# Interface edits in a nanobody designed against a putative dimeric alpha-beta barrel from leotiomyceta

Target sequence: MAAQALKYTVTHYRKPEHTHEEFIKWIVDVHLPLAVPIFKRHGVIGYSLFVTPESLNTGLKEEMSKFRPTWEFADFDCFIEYTLADMGVIKKVMSDPDWPKAIEQQDDWVDMTKALLSVGYSTPYLLETGEVVNLSK

Starting nanobody, numbered sequentially along the chain: QVQLVESGGGLVQAGGSLRLSCGASGTTEDFYWQGWYRQASGKQRELVASINSEGVTTYADSVKGRFTISRDNAKNTVYLQMNSLKPEDTAVYYCKAYDMFGLLYLSYWGQGTQVTVSS

Predicted structure:
């Protein structure tokens, strides 16, 4: 079997002076245009942004708390997933001479005191096409 | 606790030179990027120069060829040599360091040092 790519994930929280919508717009319109070329240059295989609007999170919490009063609910603004061949790619990105420019506004937008990180693998079993994969046999 | 302290600012005639220093104190690991930012009155803070732990440098176009960033790892100090100064270089200059942790970092700022270039 081919070697499975790693998923490296990071949650992001906005600074309180910004709205959720302003924060996501900054990521997409300002940060990513500078960062994505650097990701490509050093072999980041994939980057995806899972956006968690407050209204959806609040709705979920309201409905599920009726049944599970002890459950915790995520409150990050977005969840980033990198797809990497190995974790060494992260160091190459961070060492790129264009990287300081890509992150120069980060202190104005991101609450850097909060993050959850993980590293792992993602195996699909049901594709968006409806196809079932990696099961049986 | 990490603290960054800038020094070396002041008043200088156009065409002159200044050398800024940024010393770091507290319990730290090596910063992977350290640099200088400046903010002129009424303007946004902008990157001037940065250096990483491998010695890779980057400069704003407006200062290339006039400013040189360097570091002394033994003293945990970063320097900005500013030559051929122009009145438009007048600003508060801030030292910034990034503590490495994946693609997430904590950043630290100094209090700033004023550079004033008279014509």
């Amino acid at each position: 079997m081919a070697a499975q790519a790693l998923k490296y994930t990071v949650t992001h929280y906005r600074k309180p002076e910004h709205t959720h919508e302003e924060f996501i717009k900054w990521i997409v319109d300002v940060h990513l245009p500078l960062a994505v070329p650097i990701f490509k240059r050093h072999g980041v295989i994939g980057y995806s942004l899972f956006v968690t609007p407050e209204s959806l999170n609040t709705g979920l919490k309201e409905e599920m708390s009726k049944f599970r009063p002890t459950w915790e609910f995520a409150d990050f603004d977005c969840f980033i997933e990198y797809t990497l061949a190995d974790m060494g790619v992260i160091k190459k990105v961070m060492s790129d001479p264009d990287w300081p420019k890509a992150i120069e506004q980060q202190d104005d937008w991101v609450d850097m005191t909060k993050a959850l990180l993980s590293v792992g693998y993602s195996t699909p079993y049901l594709l968006e096409t409806g196809e079932v994969v990696n099961l049986s046999k | 606790q990490v603290q960054l302290v800038e020094s070396g600012g002041g008043l200088v005639q156009a065409g002159g030179s200044l050398r800024l220093s940024c010393g770091a104190s507290g319990t730290t690991e090596d910063f992977y990027w350290q640099g200088w930012y400046r903010q002129a009155s009424g303007k946004q803070r902008e990157l001037v120069a940065s250096i990483n732990s491998e010695g890779v440098t980057t400069y704003a176009d407006s200062v290339k060829g006039r400013f040189t960033i360097s570091r002394d790892n033994a003293k945990n100090t970063v320097y900005l040599q500013m030559n051929s100064l122009k009145p438009e270089d007048t600003a508060v200059y801030y030292c910034k360091a990034y503590d490495m942790f994946g693609l997430l970092y904590l950043s630290y700022w100094g209090q700033g040092t004023q550079v004033t270039v008279s014509s």

Every structure and binding outcome described here came from computation, not experiment.

## W33V/L106E

The W33V/L106E edits rendered the binder less sticky toward the target in the prediction. They removed a large aromatic ring from CDR1 and put a charge in place of a CDR3 leucine. Neither the mutant nor its parent, the starting design, could be placed reliably on the target, so contacts offered no explanation.

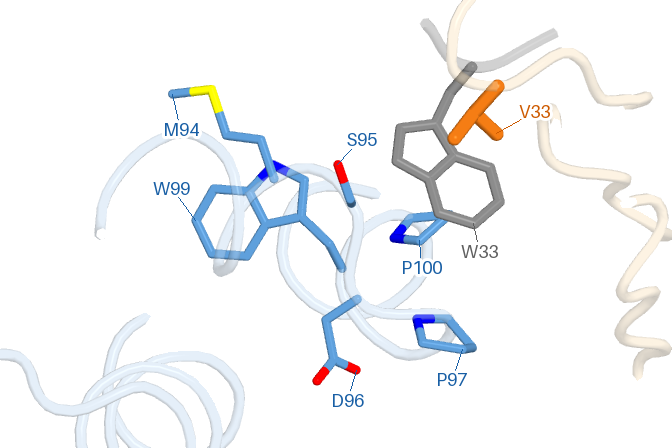
W33V near target Met94 to Pro97, Trp99 and Pro100, with the old side chain gray, the new one orange and the target blue. These views use one predicted model apiece and draw its polar contacts as dashes; the text follows the consensus of the predictions, so the two can differ.

## Y32I/Y105L

The next mutant, Y32I/Y105L, was predicted to bind about as tightly as the parent. Aliphatic side chains replaced tyrosines in CDR1 and CDR3, but the binding position remained uncertain, and the starting design was retained.

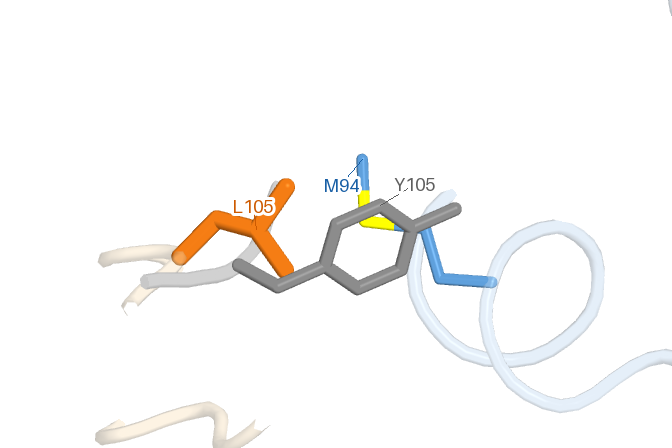
Y105L near target Met94, with the parent laid onto the mutant's pose.

## W33M/T57A

When W33M/T57A was made, predicted binding went down. A flexible methionine replaced the CDR1 tryptophan, and CDR2 lost a hydroxyl. Both replacements of binder Trp33 had now fared poorly, although neither was made alone or gave dependable contacts.

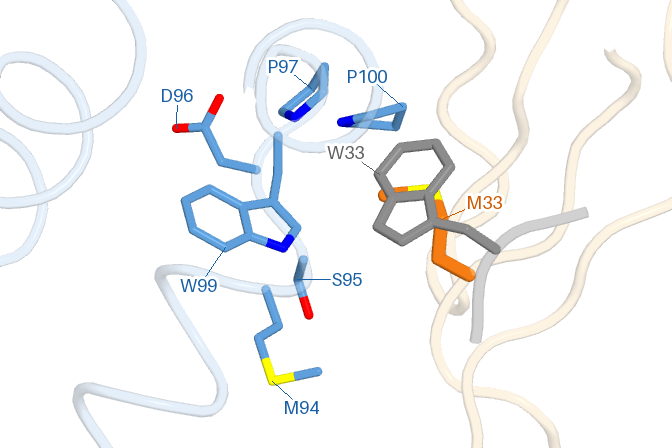
W33M beside target Met94 to Pro97, Trp99 and Pro100.

## E54Q/Y105K

With E54Q/Y105K, the modelled complex seemed more loosely bound. Removing an acid from CDR2 and adding a lysine to CDR3 made the binder more positive, but without a settled pose the loss could not be traced to any target residue.

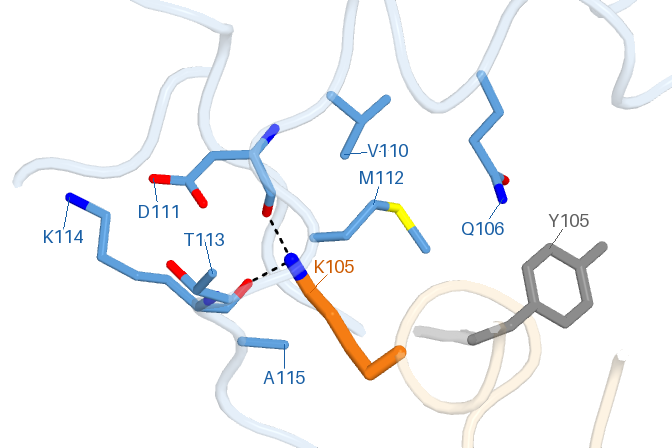
Y105K with target Gln106 and Val110 to Ala115.

## T58S/L106E

Against the parent, T58S/L106E was predicted to win on binding, and it gave the first credible pose. Binder Ser58, in CDR2, lay against Pro97 in a target loop and hydrogen-bonded to its backbone. Losing threonine's methyl group may have eased that approach. Binder Glu106 made no consistent contact, so any contribution from it was probably indirect. Neither edit could take the credit alone, and both were carried forward in the new parent.

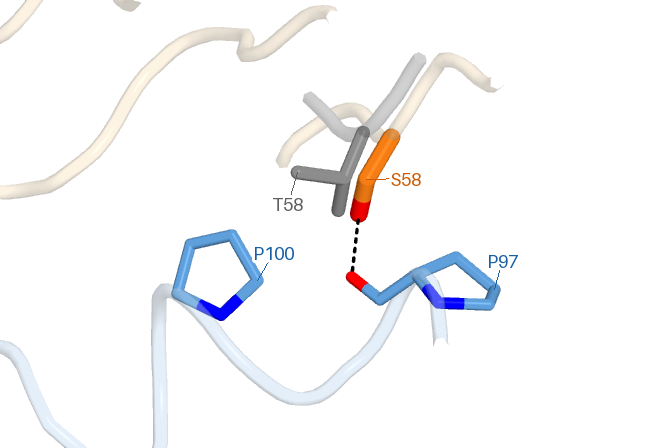
T58S beside target Pro97 and Pro100.

## T57F/G102D

After T57F/G102D, the binder was expected to bind much as before. Binder Phe57 only grazed target Pro97, as the threonine had. In CDR3, Gly102 had used its backbone to hydrogen-bond to Tyr8 on a target strand, and Asp102 bonded to the same residue. Binder Arg45 gained a salt bridge to target Asp108, and binder Tyr105 reached target Met112. These additions brought no net benefit, and the parent was kept.

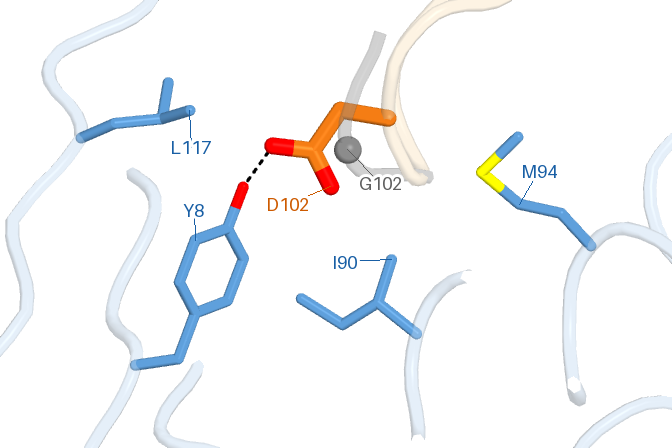
G102D with target Tyr8, Ile90, Met94 and Leu117.

## L103I/Y105F

The CDR3 edits L103I/Y105F left the binder far less sticky in the model, with no reliable pose. Binder Leu103 had nestled among target Tyr82, Ile90, Val93, Met94 and Trp99, a largely hydrophobic cluster that the beta-branched isoleucine may have fitted poorly. Binder Tyr105 had rested on target Ile103, Gln106 and Asp107 and hydrogen-bonded to the backbone of the first two, and phenylalanine lacked its hydroxyl. Either seemingly conservative edit could have been responsible.

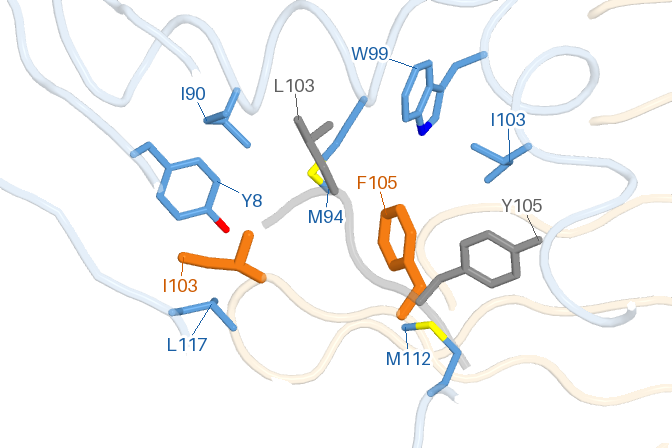
L103I/Y105F laid onto the parent's pose, among target residues including Ile90, Met94, Trp99 and Ile103.

## Q34M/M100F/F101V

The Q34M/M100F/F101V mutant was predicted to be a tighter binder than the parent. In CDR3, Met100 had contacted target Met94 and Trp99, and Phe100 kept both while extending to target Ile103. A broad, rigid ring plausibly covered this hydrophobic helical surface better.

Binder Val101 gave up the phenylalanine's contact with target Leu117, while CDR1 position 34 made no steady contact before or after. Binder Tyr105 also gained a hydrogen bond from its backbone to target Gln106. Phe100 offered the most direct explanation, though it was not tested alone, and all three edits passed into the new parent.

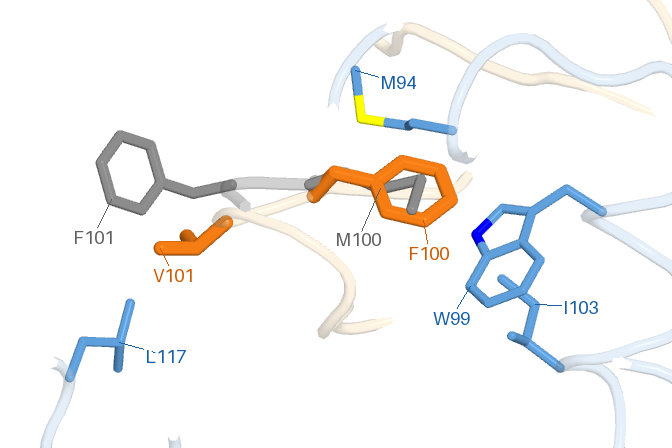
M100F/F101V with target Met94, Trp99, Ile103 and Leu117.

## K96R/Y105I

Making K96R/Y105I in CDR3 sent predicted binding sharply down. Binder Arg96 preserved the lysine's salt bridge to target Asp107 and added packing against target Glu104, with a hydrogen bond to its backbone. Binder Ile105, however, touched only target Ile103, losing the tyrosine's hydrogen bonds and its contacts with Gln106 and Asp107. Binder Tyr32 and Leu103 also lost contact with target Lys91 and Met94, respectively. The pattern suggested that removing the tyrosine cost more than the arginine could supply.

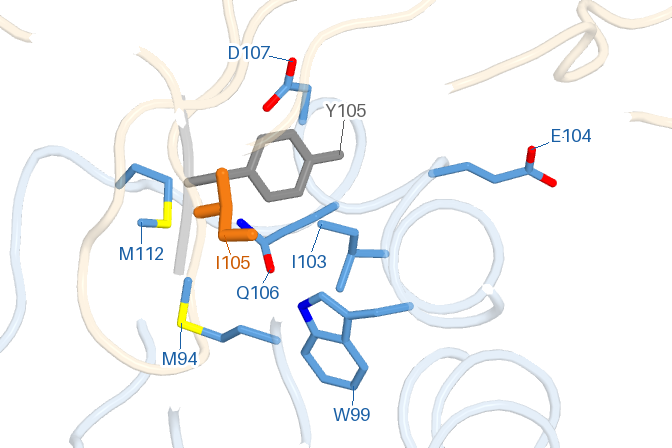
Y105I among target residues including Ile103, Gln106, Asp107 and Met112.

## V56N/Y98F

With V56N/Y98F, the predicted complex seemed much more loosely bound and lost its defined pose. Binder Val56, in CDR2, had packed against target Pro97, whose nonpolar ring would be a poorer partner for asparagine. Binder Tyr98, in CDR3, had leaned on target Ile103 with no hydrogen bond to the target, so its contacts gave no obvious reason to need the hydroxyl.

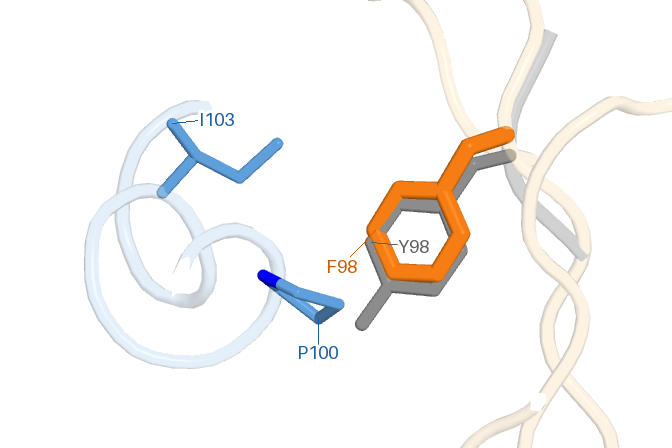
Y98F beside target Pro100 and Ile103.

## W33Y/V56I/L104F

Compared with the parent, W33Y/V56I/L104F was predicted to lose heavily and could not be positioned with confidence. Binder Trp33 had spread over target Ser95, Asp96, Pro97 and Pro100 while hydrogen-bonding to the Met94 backbone. Tyrosine has a smaller ring and places its donor differently, so it may have been unable to do both. The other edits added bulk where binder Val56 met target Pro97 and where Leu104, in CDR3, met target His12 and Met112.

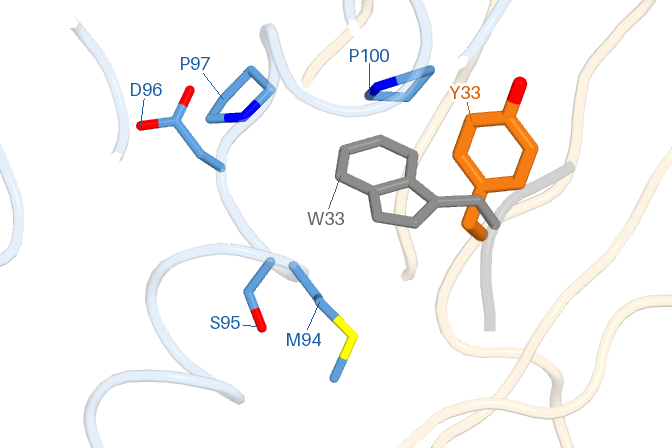
W33Y with target Met94 to Pro97 and Pro100.

## E54H/E106W

After E54H/E106W, the binder was expected to bind far more loosely, and its pose became uncertain. Binder Glu54 had merely brushed target Lys91 and Ser95, and binder Glu106 had brushed target Met112. Such faint contacts did not explain the size of the loss. Removing two negative charges, or introducing a bulky indole at the edge of the interface, may have mattered.

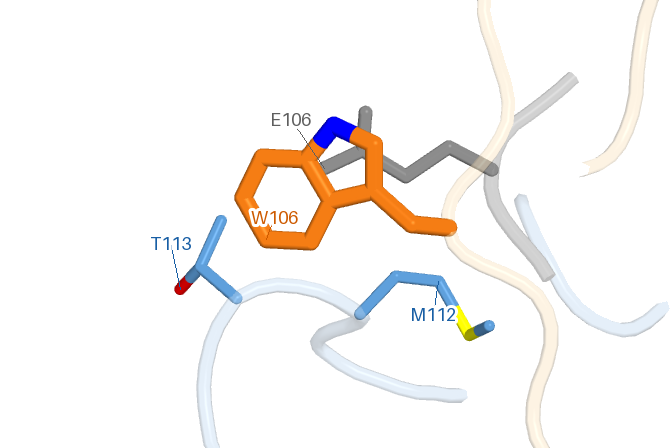
E106W near target Met112 and Thr113.

## W33Y/S50F/F100V

In the prediction, W33Y/S50F/F100V made the binder much less sticky and left no trustworthy pose. Besides replacing binder Trp33 again, it put a large ring where Ser50, in CDR2, had sat against target Pro100. It also shortened binder Phe100 to a valine unlikely to span target Met94, Trp99 and Ile103. Crowding at one site and lost coverage at the others were both plausible causes.

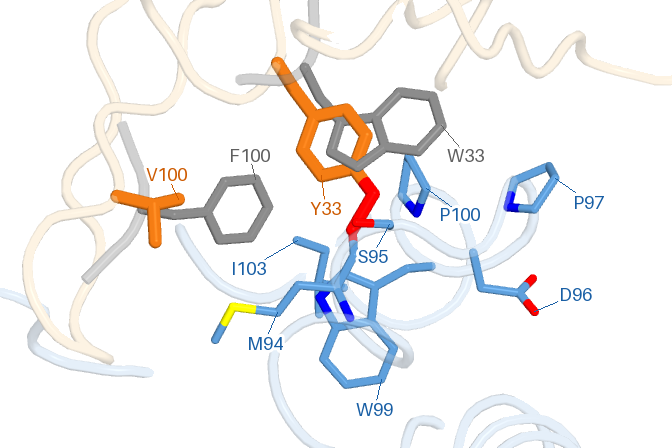
W33Y/F100V with target Met94 to Pro97, Trp99, Pro100 and Ile103.

## S58Y/Y98F

The S58Y/Y98F mutant was computed to be a looser binder than the parent. Binder Tyr58 packed on target Lys101, abandoning the serine's packing and hydrogen bond at Pro97, while binder Phe98 still contacted target Ile103. Framework Leu47 shifted from target Lys101 to Glu104, and binder Leu104 reached target Ala115, but binder Tyr32 and Leu103 both lost target Met94. The larger residue at position 58 may have nudged the binder out of place, although Y98F had now featured in two losses and could not be cleared.

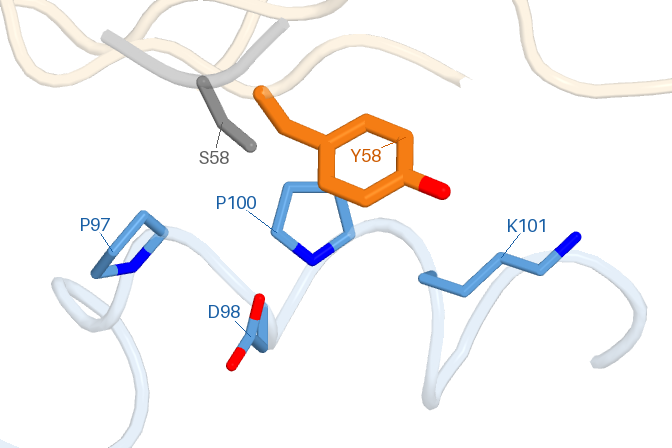
S58Y with target Pro97, Asp98, Pro100 and Lys101.

## S50D/S107L

When S50D/S107L was introduced, predicted binding fell steeply and no convincing pose remained. Aspartate placed a charge where binder Ser50 had met the nonpolar ring of target Pro100. In CDR3, leucine could not provide the side-chain hydrogen bond available from Ser107 to target Asp107. Each edit appeared to mismatch the polarity of its partner.

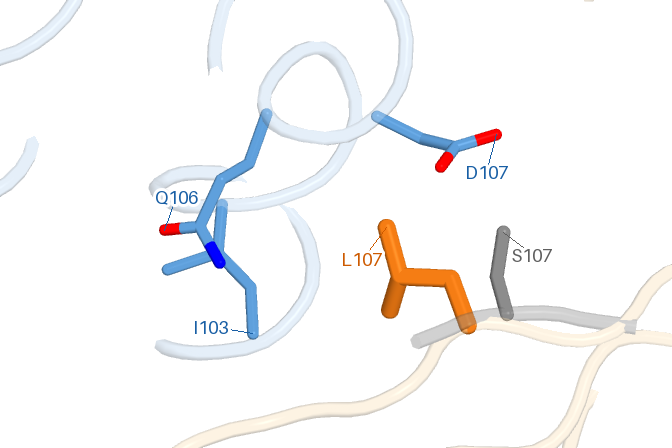
S107L beside target Ile103, Gln106 and Asp107.

## S50N/F100L/L104F

With S50N/F100L/L104F, the modelled complex seemed far looser and again lacked a dependable pose. Binder Ser50 had now given way to three larger residues, each in a heavily losing mutant, which suggested little room beside target Pro100. Binder Leu100 offered less surface than phenylalanine to target Met94, Trp99 and Ile103, and binder Phe104 may have been too bulky near target His12 and Met112.

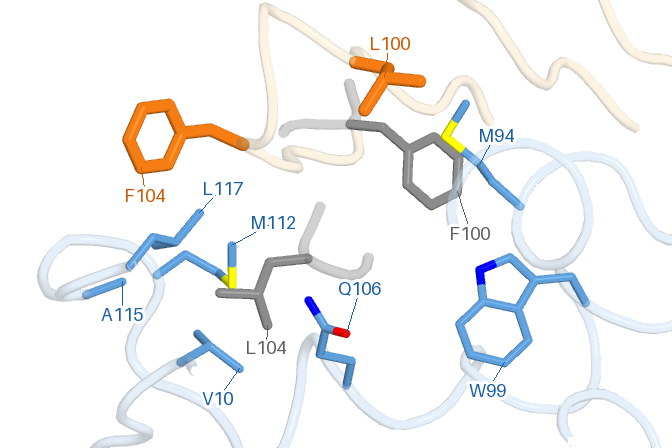
L104F/F100L laid onto the parent's pose, among target residues including Val10, Met94, Trp99 and Met112.

## S58A/L104E

Against the parent, S58A/L104E was predicted to win by a wide margin. Binder Ala58 still packed on target Pro97 without the serine's hydrogen bond, suggesting that small size mattered more than the hydroxyl. Binder Glu104 exchanged the leucine's contacts with target His12 and Met112 for Val10 and Leu117 on the strands. It formed no salt bridge, so the contacts did not explain any benefit of its charge.

Elsewhere, binder Tyr32 left target Lys91 and hydrogen-bonded to Ser95, while framework Tyr37 and Leu47 gained hydrogen bonds with target Glu104. Binder Tyr105 lost its hydrogen bonds to target Ile103 and Gln106. The gain may therefore have reflected a reseating of the whole binder, and both edits were kept.

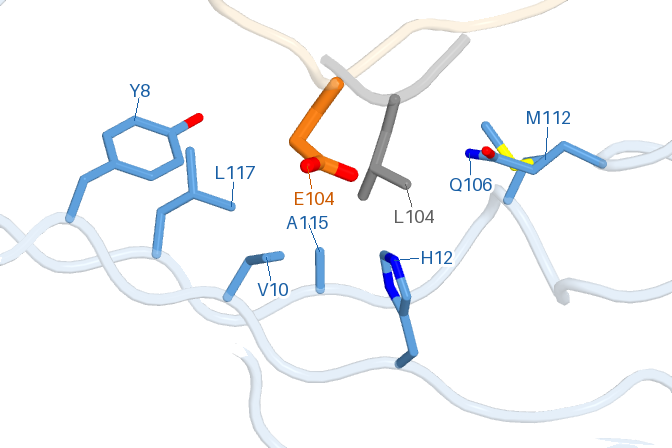
L104E among target residues including Val10, His12, Met112 and Leu117.

## What the predictions favored for this target

The best design carried Q34M/T58A/M100F/F101V/L104E/L106E. It had a confidently modelled interface and was predicted to bind far better than the start.

Final sequence: QVQLVESGGGLVQAGGSLRLSCGASGTTEDFYWMGWYRQASGKQRELVASINSEGVTAYADSVKGRFTISRDNAKNTVYLQMNSLKPEDTAVYYCKAYDFVGLEYESYWGQGTQVTVSS

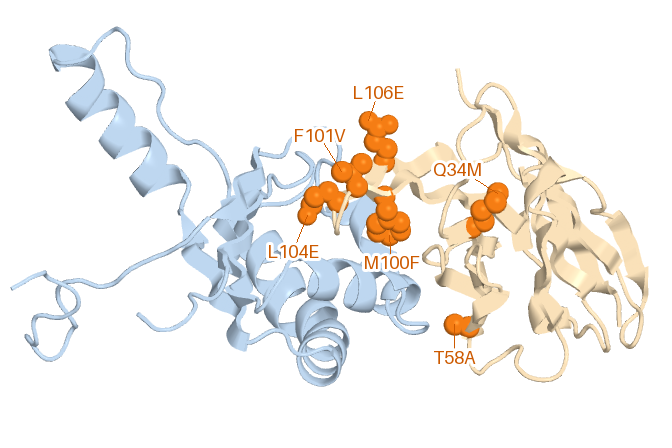
The whole final complex, with the target pale blue, the binder pale orange and side chains that differ from the start as orange spheres.

Because edits always came in groups, the preferences at single positions remained inferences. The predictions favored a hydrophobic CDR3 center, with binder Leu103 in the cluster around target Tyr82, Ile90 and Met94, Phe100 across target Met94, Trp99 and Ile103, and Tyr98 against Ile103. In CDR1, they favored Trp33 lying over target Ser95 to Pro100, supported by Tyr32. Target Pro97 and Pro100 were best met by compact CDR2 residues, namely Ser50, Val56 and Ala58.

Polar partners completed the modelled interface. Target Asp107 formed a salt bridge with binder Lys96 and hydrogen bonds with Tyr105, Ser107 and framework Trp109, while framework Tyr37 and Leu47 engaged target Glu104. Binder position 104 accommodated glutamate against the target's strands.

The predictions argued against enlarging binder positions 50 and 58, placing phenylalanine at 104, using valine or leucine at 100, and replacing Trp33, Leu103 or Tyr105 in the established pose. They favored keeping broad rings on the target's hydrophobic surfaces, small side chains beside its prolines and hydrogen-bond donors around its Asp107.